# Reading the interface between a minibinder and an epimerase

Our target is a putative glucose-6-phosphate 1-epimerase from Chitinimonas, possibly just one domain of it: MSSSPDLIELVSPHGRARVSRQGAQVLDAQLQGRPLLWLSPLALFEAGKAIRGGVPICFPWFGKHPAGLPAHGFARNHDWNLLEQRADRVCFELRDDPRSRALWPFAFRLTLAITLDSRLHFDFRVENRDTQSFDFSYALHSYFAVGDCRECSLDGLAGRLRREVGHVTTPQPGSIALALPIDANFESAPDPLALHDGDRTIEIAAEGMRSAVVWNPGAAAETVADIGRHWPEYVCVERGNIGAATVTLLPGETHRAGMDLGWYEKGR

Our starting point is this 72-residue minibinder: MDIFDFSEPRYDFEDFEFMYKAPFNEKEDVLVFKPEGSDTYHVLILDKRYNVLKKYEEKSLEDVKKLIEKLR

Folding the sequences together gives this model.
Amino acid sequence: MSSSPDLIELVSPHGRARVSRQGAQVLDAQLQGRPLLWLSPLALFEAGKAIRGGVPICFPWFGKHPAGLPAHGFARNHDWNLLEQRADRVCFELRDDPRSRALWPFAFRLTLAITLDSRLHFDFRVENRDTQSFDFSYALHSYFAVGDCRECSLDGLAGRLRREVGHVTTPQPGSIALALPIDANFESAPDPLALHDGDRTIEIAAEGMRSAVVWNPGAAAETVADIGRHWPEYVCVERGNIGAATVTLLPGETHRAGMDLGWYEKGR
Amino acid sequence: MDIFDFSEPRYDFEDFEFMYKAPFNEKEDVLVFKPEGSDTYHVLILDKRYNVLKKYEEKSLEDVKKLIEKLR
């Protein structure tokens, strides 16, 4: 018997999204009858394990941890508390507890509000509830549904420093054509970004998120059980604060970040 | 010149311990990677559209180098 997550469905006249209480994670979404966010057909739904797709929240560290702790922090692997639920909106909270403090010894409060109208909106907040200052990095790790990632390109990053393991750090010369595999990190990135997918453009707008990441493992993903041969169906374009954009909060301070997703047809 | 210097990882993906891509010839690329927790290295020969043309597995990077030299 396969397990299914407890799901919250958001509905508006213009679209729908499914949201998991684990990680406060949008799993998939469509707007105006077309897919926006991708959930792997092979995604695994095991409590405490990352779910492959949608918008995982990577917090309080992005990427690998130098001490070998799980990559991308713990927020995507914990259930969040539901604060508010309407047909077109949900708000979640995550507070520190003994499990989080064993990995990251600070008192904190996260909130995430997800609102669906003609676009999909995220309002992410990180509050330092400790008596100490702390630093964190994070990403909203969005998986965009596309026809074929090999035919996509991304605009908005020309001139920005591209960091990628095994490559010389250098300004991006123009549009990003997806030469796979790609794991391109932009610690300083502008707003908005435009992902071109056939006859449409997915617009990725952000506020307070100074960084971007472009990721797809290409054919190597065929050895990854929860992606398999479905790797051409998505592109990750992530927004957050990483590397030099790492956030420092004094006691009582709050970091506020927003993300706004939609699409439009080319030539209009 | 040895164009396959595996002493420096080229990509750092969550699902992989190692990943390296380089031109194989004018029309093809080679992708070498080790999935997290795997005992073997995978070697893919790709066309310029990233289609997999050939697949191999080897137990060490030394064996990967020997394989690639044989295939060239």

The site combines a nonpolar surface around the target's Pro181, Trp215 and Pro217, a helical stretch from Ala219 to Thr223, and loops carrying charged residues such as Arg52, Lys64 and Glu151. The binder meets it with a long N-terminal loop and a four-stranded sheet.

Every verdict on binding here comes from assessing a predicted structure, so structures and outcomes alike are computed rather than measured. We compare each candidate with the baseline, the best design so far.

## The binder's N-terminal loop

We begin with E14W and L44V, which the calculation strongly disfavors. In the baseline, the binder's Glu14 forms a salt bridge with the target's Arg76, while Leu44 rests on the target's Ala219. Tryptophan cannot pair charges and valine has less reach, but this candidate yields no reliable bound arrangement to inspect.

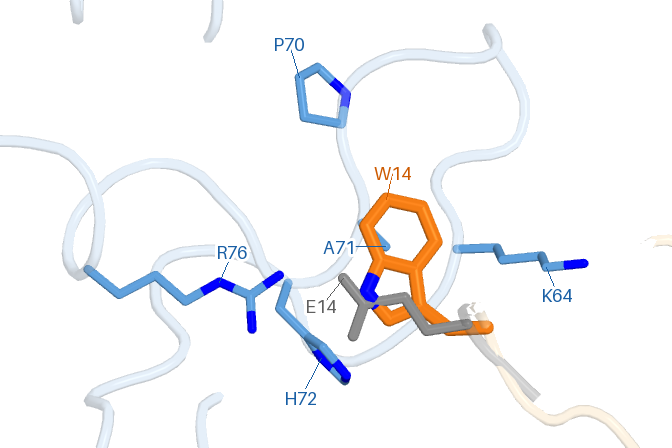
E14W overlaid on the baseline pose near the target's Ala71 and Arg76, with the old side chain gray, the new one orange and target residues blue. Dashes in these pictures mark polar contacts in a single prediction; the description keeps to bonds found in a majority of the models.

Next come D15M and F16I, and they rank far worse. The binder's Asp15 pairs with the target's Arg52, and Phe16 lies across the target's Pro217, Ala220 and Val224. Again the placement becomes uncertain. Losing the charge, the ring or both could be responsible.

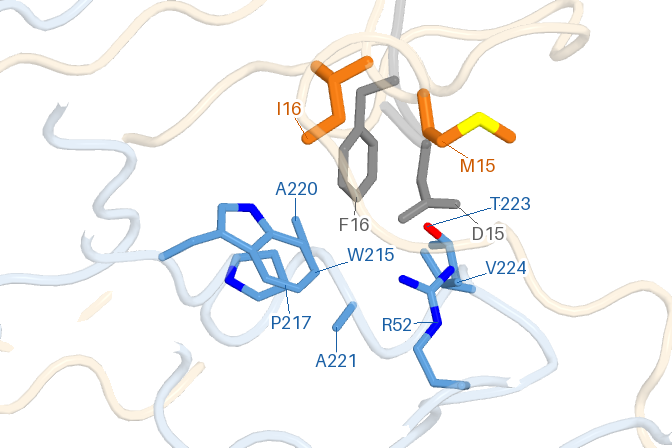
D15M and F16I overlaid on the baseline pose, with the target's Arg52, Pro217, Ala220 and Val224.

Y11F with K54E is predicted to be beneficial. The binder's Tyr11 touches the target's Glu164, His167 and Pro181; without the hydroxyl, phenylalanine keeps only the proline. Position 54 has no lasting target contact either way. Elsewhere, the binder's Arg49 gains a salt bridge to the target's Asp148, so the benefit may be indirect. Both substitutions enter the baseline.

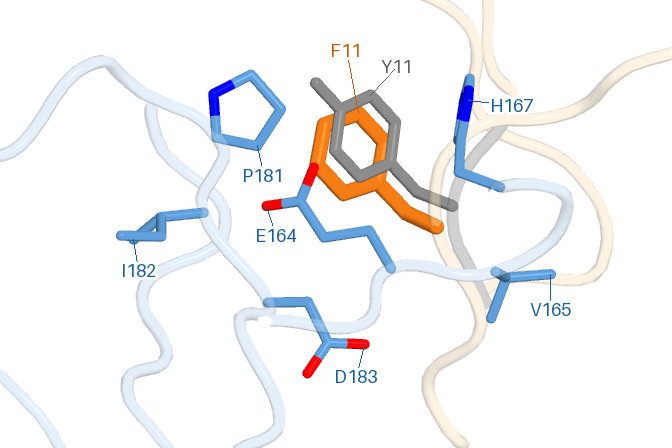
Y11F beside the target's Glu164, His167 and Pro181.

With R10I and L44F, the modelled interaction gets stronger, and we carry both forward. Isoleucine only grazes the target's Val165, where arginine has a backbone hydrogen bond. Phenylalanine offers the target's Ala219 a broader nonpolar face than leucine. The binder's Tyr50 and Lys55 also gain contacts with the target's Trp231 and Glu222, respectively.

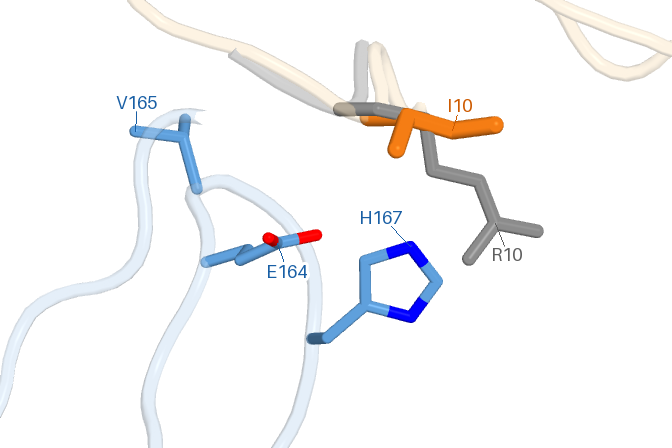
R10I near the target's Glu164, Val165 and His167.

Now try F13D with K21V: the prediction is essentially neutral, so the baseline stands. The binder's Phe13 covers the target's Pro181, Ile182, Asp183 and Trp215. Aspartate instead hydrogen-bonds to the target's Trp215 and, through backbone, Lys64, perhaps offsetting the lost packing and its closeness to the negative Asp183. Val21 keeps lysine's contact with Pro181 but loses its hydrogen bond to the target's Leu180 backbone.

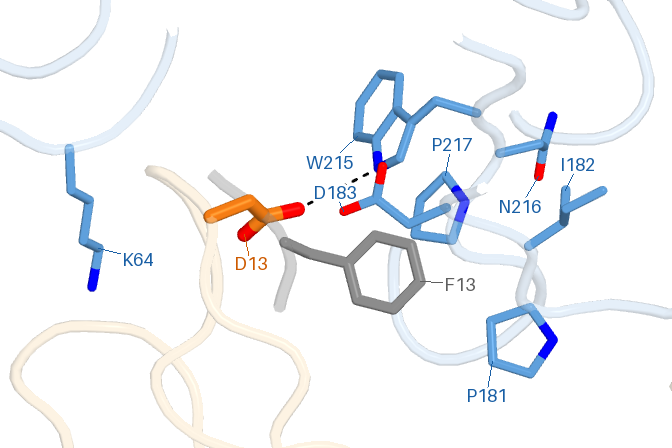
F13D among the target's Lys64, Pro181, Asp183 and Trp215.

## The loops around the binder's sheet

P35L with R49Q ranks about level and is not retained. Leucine, like proline, sits against the target's Thr223. Glutamine gives up salt bridges to the target's Asp148 and Glu151 but keeps a backbone hydrogen bond to the target's Arg150. It also removes a positive charge beside that arginine, which may compensate.

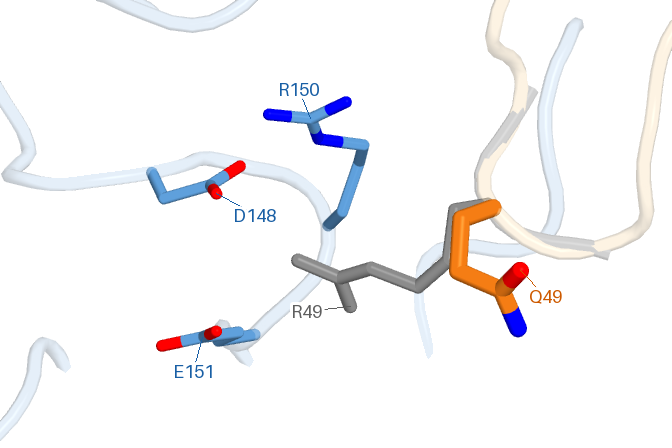
R49Q with the target's Asp148, Arg150 and Glu151.

The pair P35T and Y50W is predicted to be strongly deleterious. Threonine replaces packing against the target's Thr223 with a hydrogen bond. Tryptophan keeps tyrosine's hold on the target's Ala179 and Leu180, yet loses the target's Arg150 and Trp231. A bigger ring evidently need not cover more of the site, though either substitution could cause the drop.

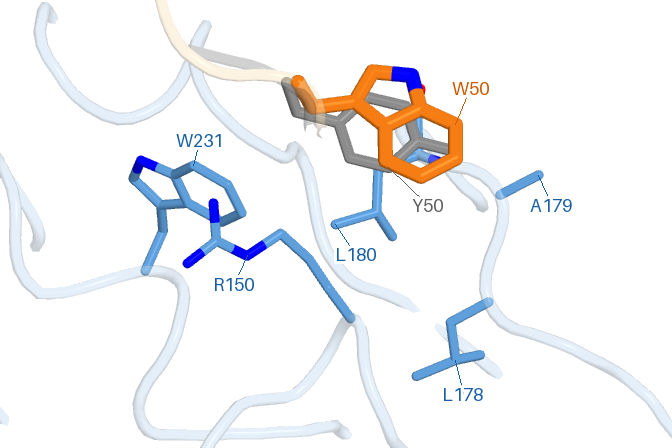
Y50W near the target's Arg150, Ala179, Leu180 and Trp231.

## The target's Pro181 and nearby helix

Under F11E and F16I, the modelled interaction gets much weaker. Glutamate at binder position 11 leaves the target's Pro181 and merely brushes Lys64 and Val165. Isoleucine at 16 loses the target's Pro217 and hardly reaches Ala220 and Val224. Both candidates containing F16I fare badly, suggesting that this patch suits a flat ring better than a short, branched side chain.

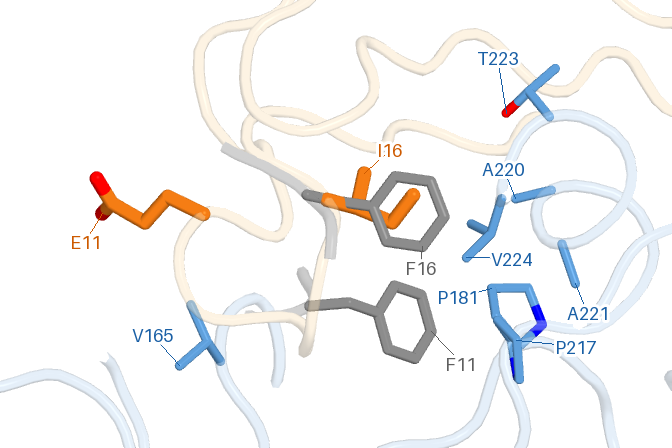
F11E and F16I with the target's Val165, Pro181, Pro217, Ala220 and Val224.

E17D with F44L ranks worse. Either acid at binder position 17 makes only glancing contact with the target's Lys64, and leucine still meets the target's Ala219. The contacts don't explain the decline, although it fits the earlier improvement when phenylalanine arrives at 44.

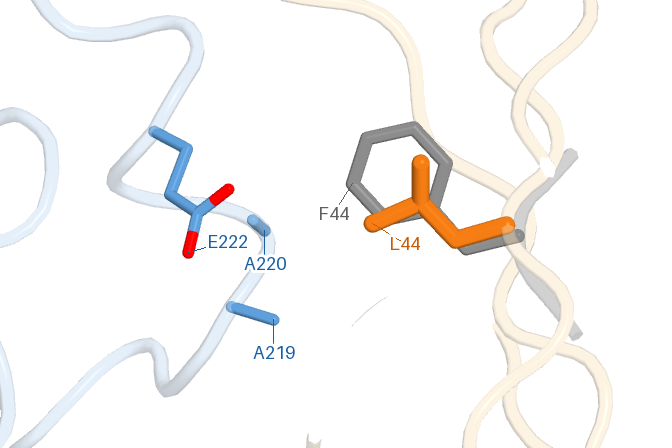
F44L beside the target's Ala219, Ala220 and Glu222.

The calculation heavily disfavors E36Y with F44M. Tyrosine loses glutamate's faint contact with the target's Lys64. Methionine still reaches the target's Ala219, but the binder's Lys21 and Tyr50 both lose hydrogen bonds to the target's Leu180 backbone. Perhaps a flexible chain at 44 seats the sheet less well than a ring.

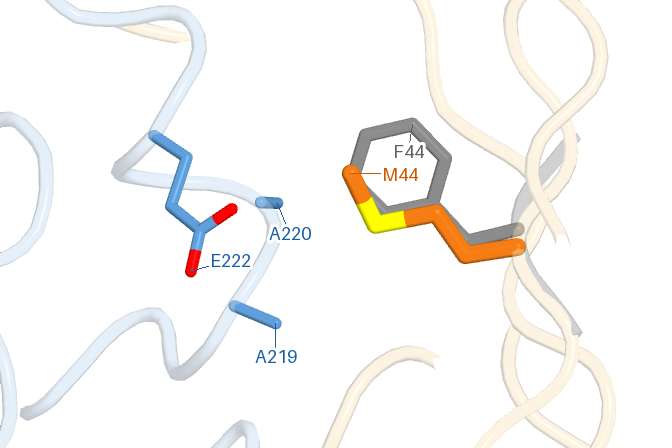
F44M beside the target's Ala219, Ala220 and Glu222.

## Across the site, from the target's Arg52 to Trp231

D15F with Y50V is predicted to be deleterious. Phenylalanine trades the salt bridge with the target's Arg52 for packing against that arginine, Trp215, Val224 and Ile227. Valine keeps the target's Arg150 and Trp231 but loses Ala179 and Leu180, while the binder's Phe16 slips off the target's Pro217. The new nonpolar contacts apparently fail to repay these losses.

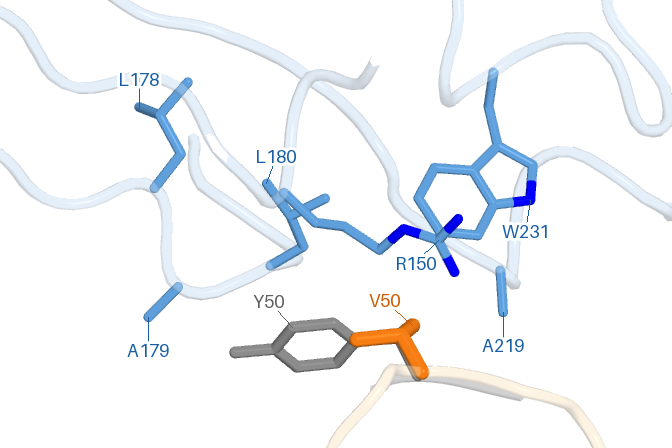
Y50V near the target's Arg150, Leu180 and Trp231.

For P9K with F13I, the ranking is far worse. The binder's Pro9 has no persistent target contact, but proline restricts a backbone and may help shape this loop. Isoleucine removes the ring lying on the target's Pro181 and Trp215. No dependable complex emerges, and since the F13D candidate is neutral, ring loss alone seems an incomplete explanation.

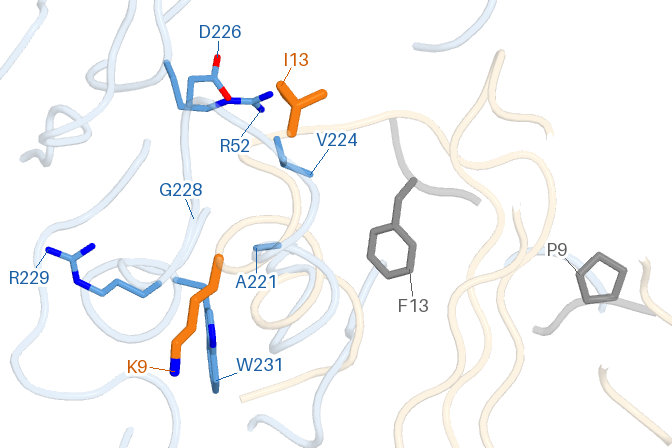
P9K and F13I overlaid on the baseline pose, with the target's Arg52, Val224 and Trp231.

Combining E17R with P35L makes the modelled interaction much weaker. Leucine again meets the target's Thr223, while arginine loses glutamate's slight contact with the target's Lys64. P35L also appears in a neutral candidate, so suspicion falls on placing a positive charge near that lysine.

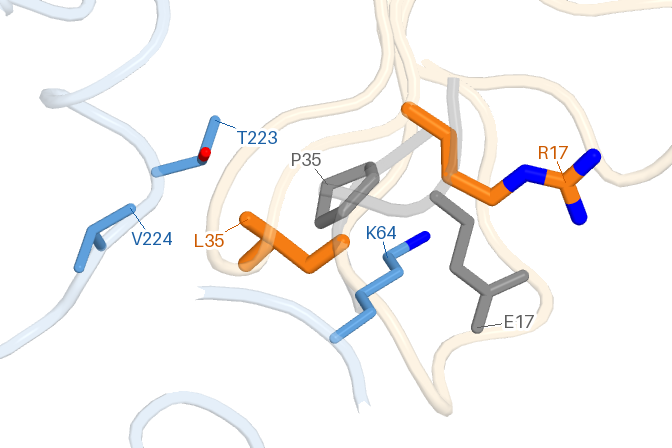
E17R and P35L with the target's Lys64, Thr223 and Val224.

F16Q with L46F is strongly disfavored by the calculation. Glutamine replaces the ring on the target's Pro217, Ala220 and Val224 with a polar amide, and phenylalanine adds bulk where leucine just skims the target's Ala219. The binder finds no convincing placement. Once more, a candidate lacking Phe16 does poorly.

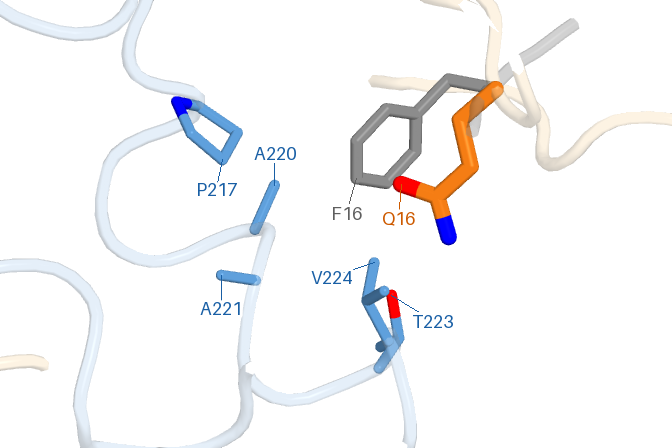
F16Q overlaid on the baseline pose near the target's Pro217, Ala220 and Val224.

E17D with Y50D ranks better and becomes the baseline. The binder's Asp17 now forms a salt bridge with the target's Lys64. Asp50 keeps only the target's Trp231, giving up tyrosine's other contacts, though its charge may suit the nearby Arg150. The binder's Glu14 exchanges the target's Arg76 for His141. Notice that E17D alongside F44L makes no such bridge and ranks worse, so its effect seems to depend on context.

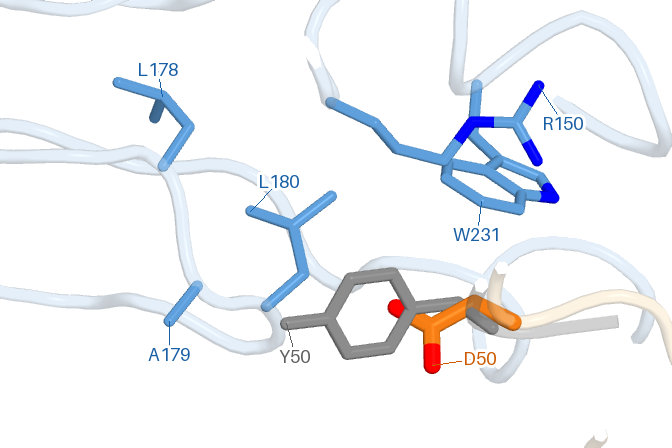
Y50D near the target's Arg150, Leu180 and Trp231.

Against this baseline, F11W with F13L is predicted to be deleterious. Tryptophan reaches the target's Pro181, whereas Phe11 by now only brushes Val165. Leucine, however, keeps just the target's Asp183, losing Pro181, Ile182, Trp215 and Pro217. Unlike aspartate, its side chain offers no hydrogen bond in return, a plausible reason for the decline.

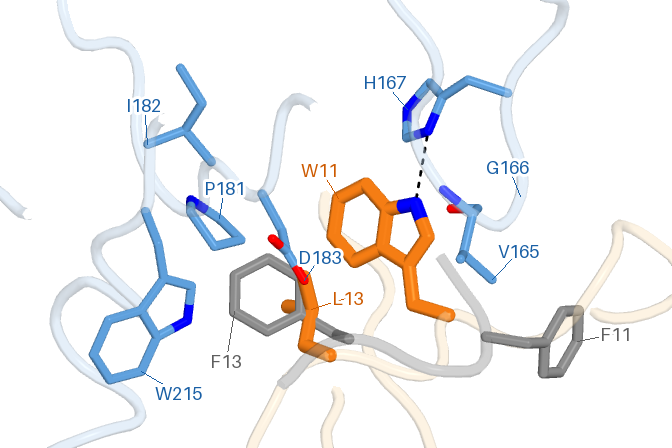
F11W and F13L with the target's Val165, Pro181, Asp183 and Trp215.

## What this surface asks of a binder

The best design carries R10I, Y11F, E17D, L44F, Y50D and K54E. It ranks far better than the start, and its interface is predicted with confidence: MDIFDFSEPIFDFEDFDFMYKAPFNEKEDVLVFKPEGSDTYHVFILDKRDNVLEKYEEKSLEDVKKLIEKLR

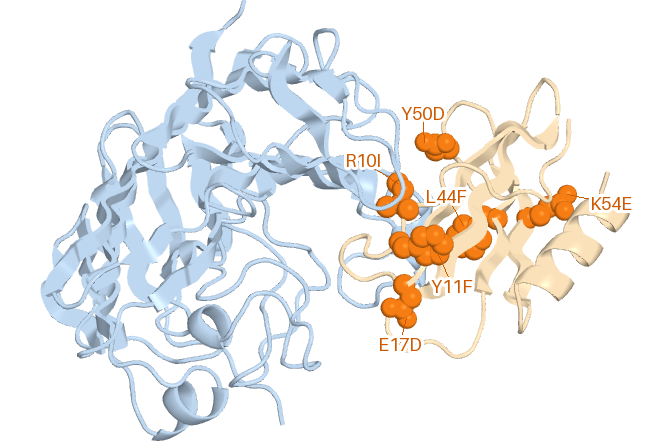
The whole final complex, with the target pale blue, the binder pale orange and side chains that differ from the start as orange spheres.

Substitutions always come in pairs here, so individual credit remains an inference. The predictions favor an aromatic core: the binder's Phe16 on the target's Pro217, Ala220 and Val224, Phe44 on Ala219, and Phe13 across Pro181 and Trp215, although a hydrogen-bonding aspartate appears tolerable at 13.

Around that core, they favor complementary charges. The binder's Asp12 and Asp17 pair with the target's Lys64, Asp15 with Arg52, and Lys55 with Glu222, while Glu14 hydrogen-bonds to the target's His72 and His141. The binder's Arg49 pairs with the target's Asp148 and Glu151 but seems replaceable, and a small acid serves at position 50.

The calculations argue against aliphatic replacements at binder positions 13, 16 and 44, glutamine at 16, a positive charge at 17, and exchanging the acids at 14 and 15 for nonpolar bulk.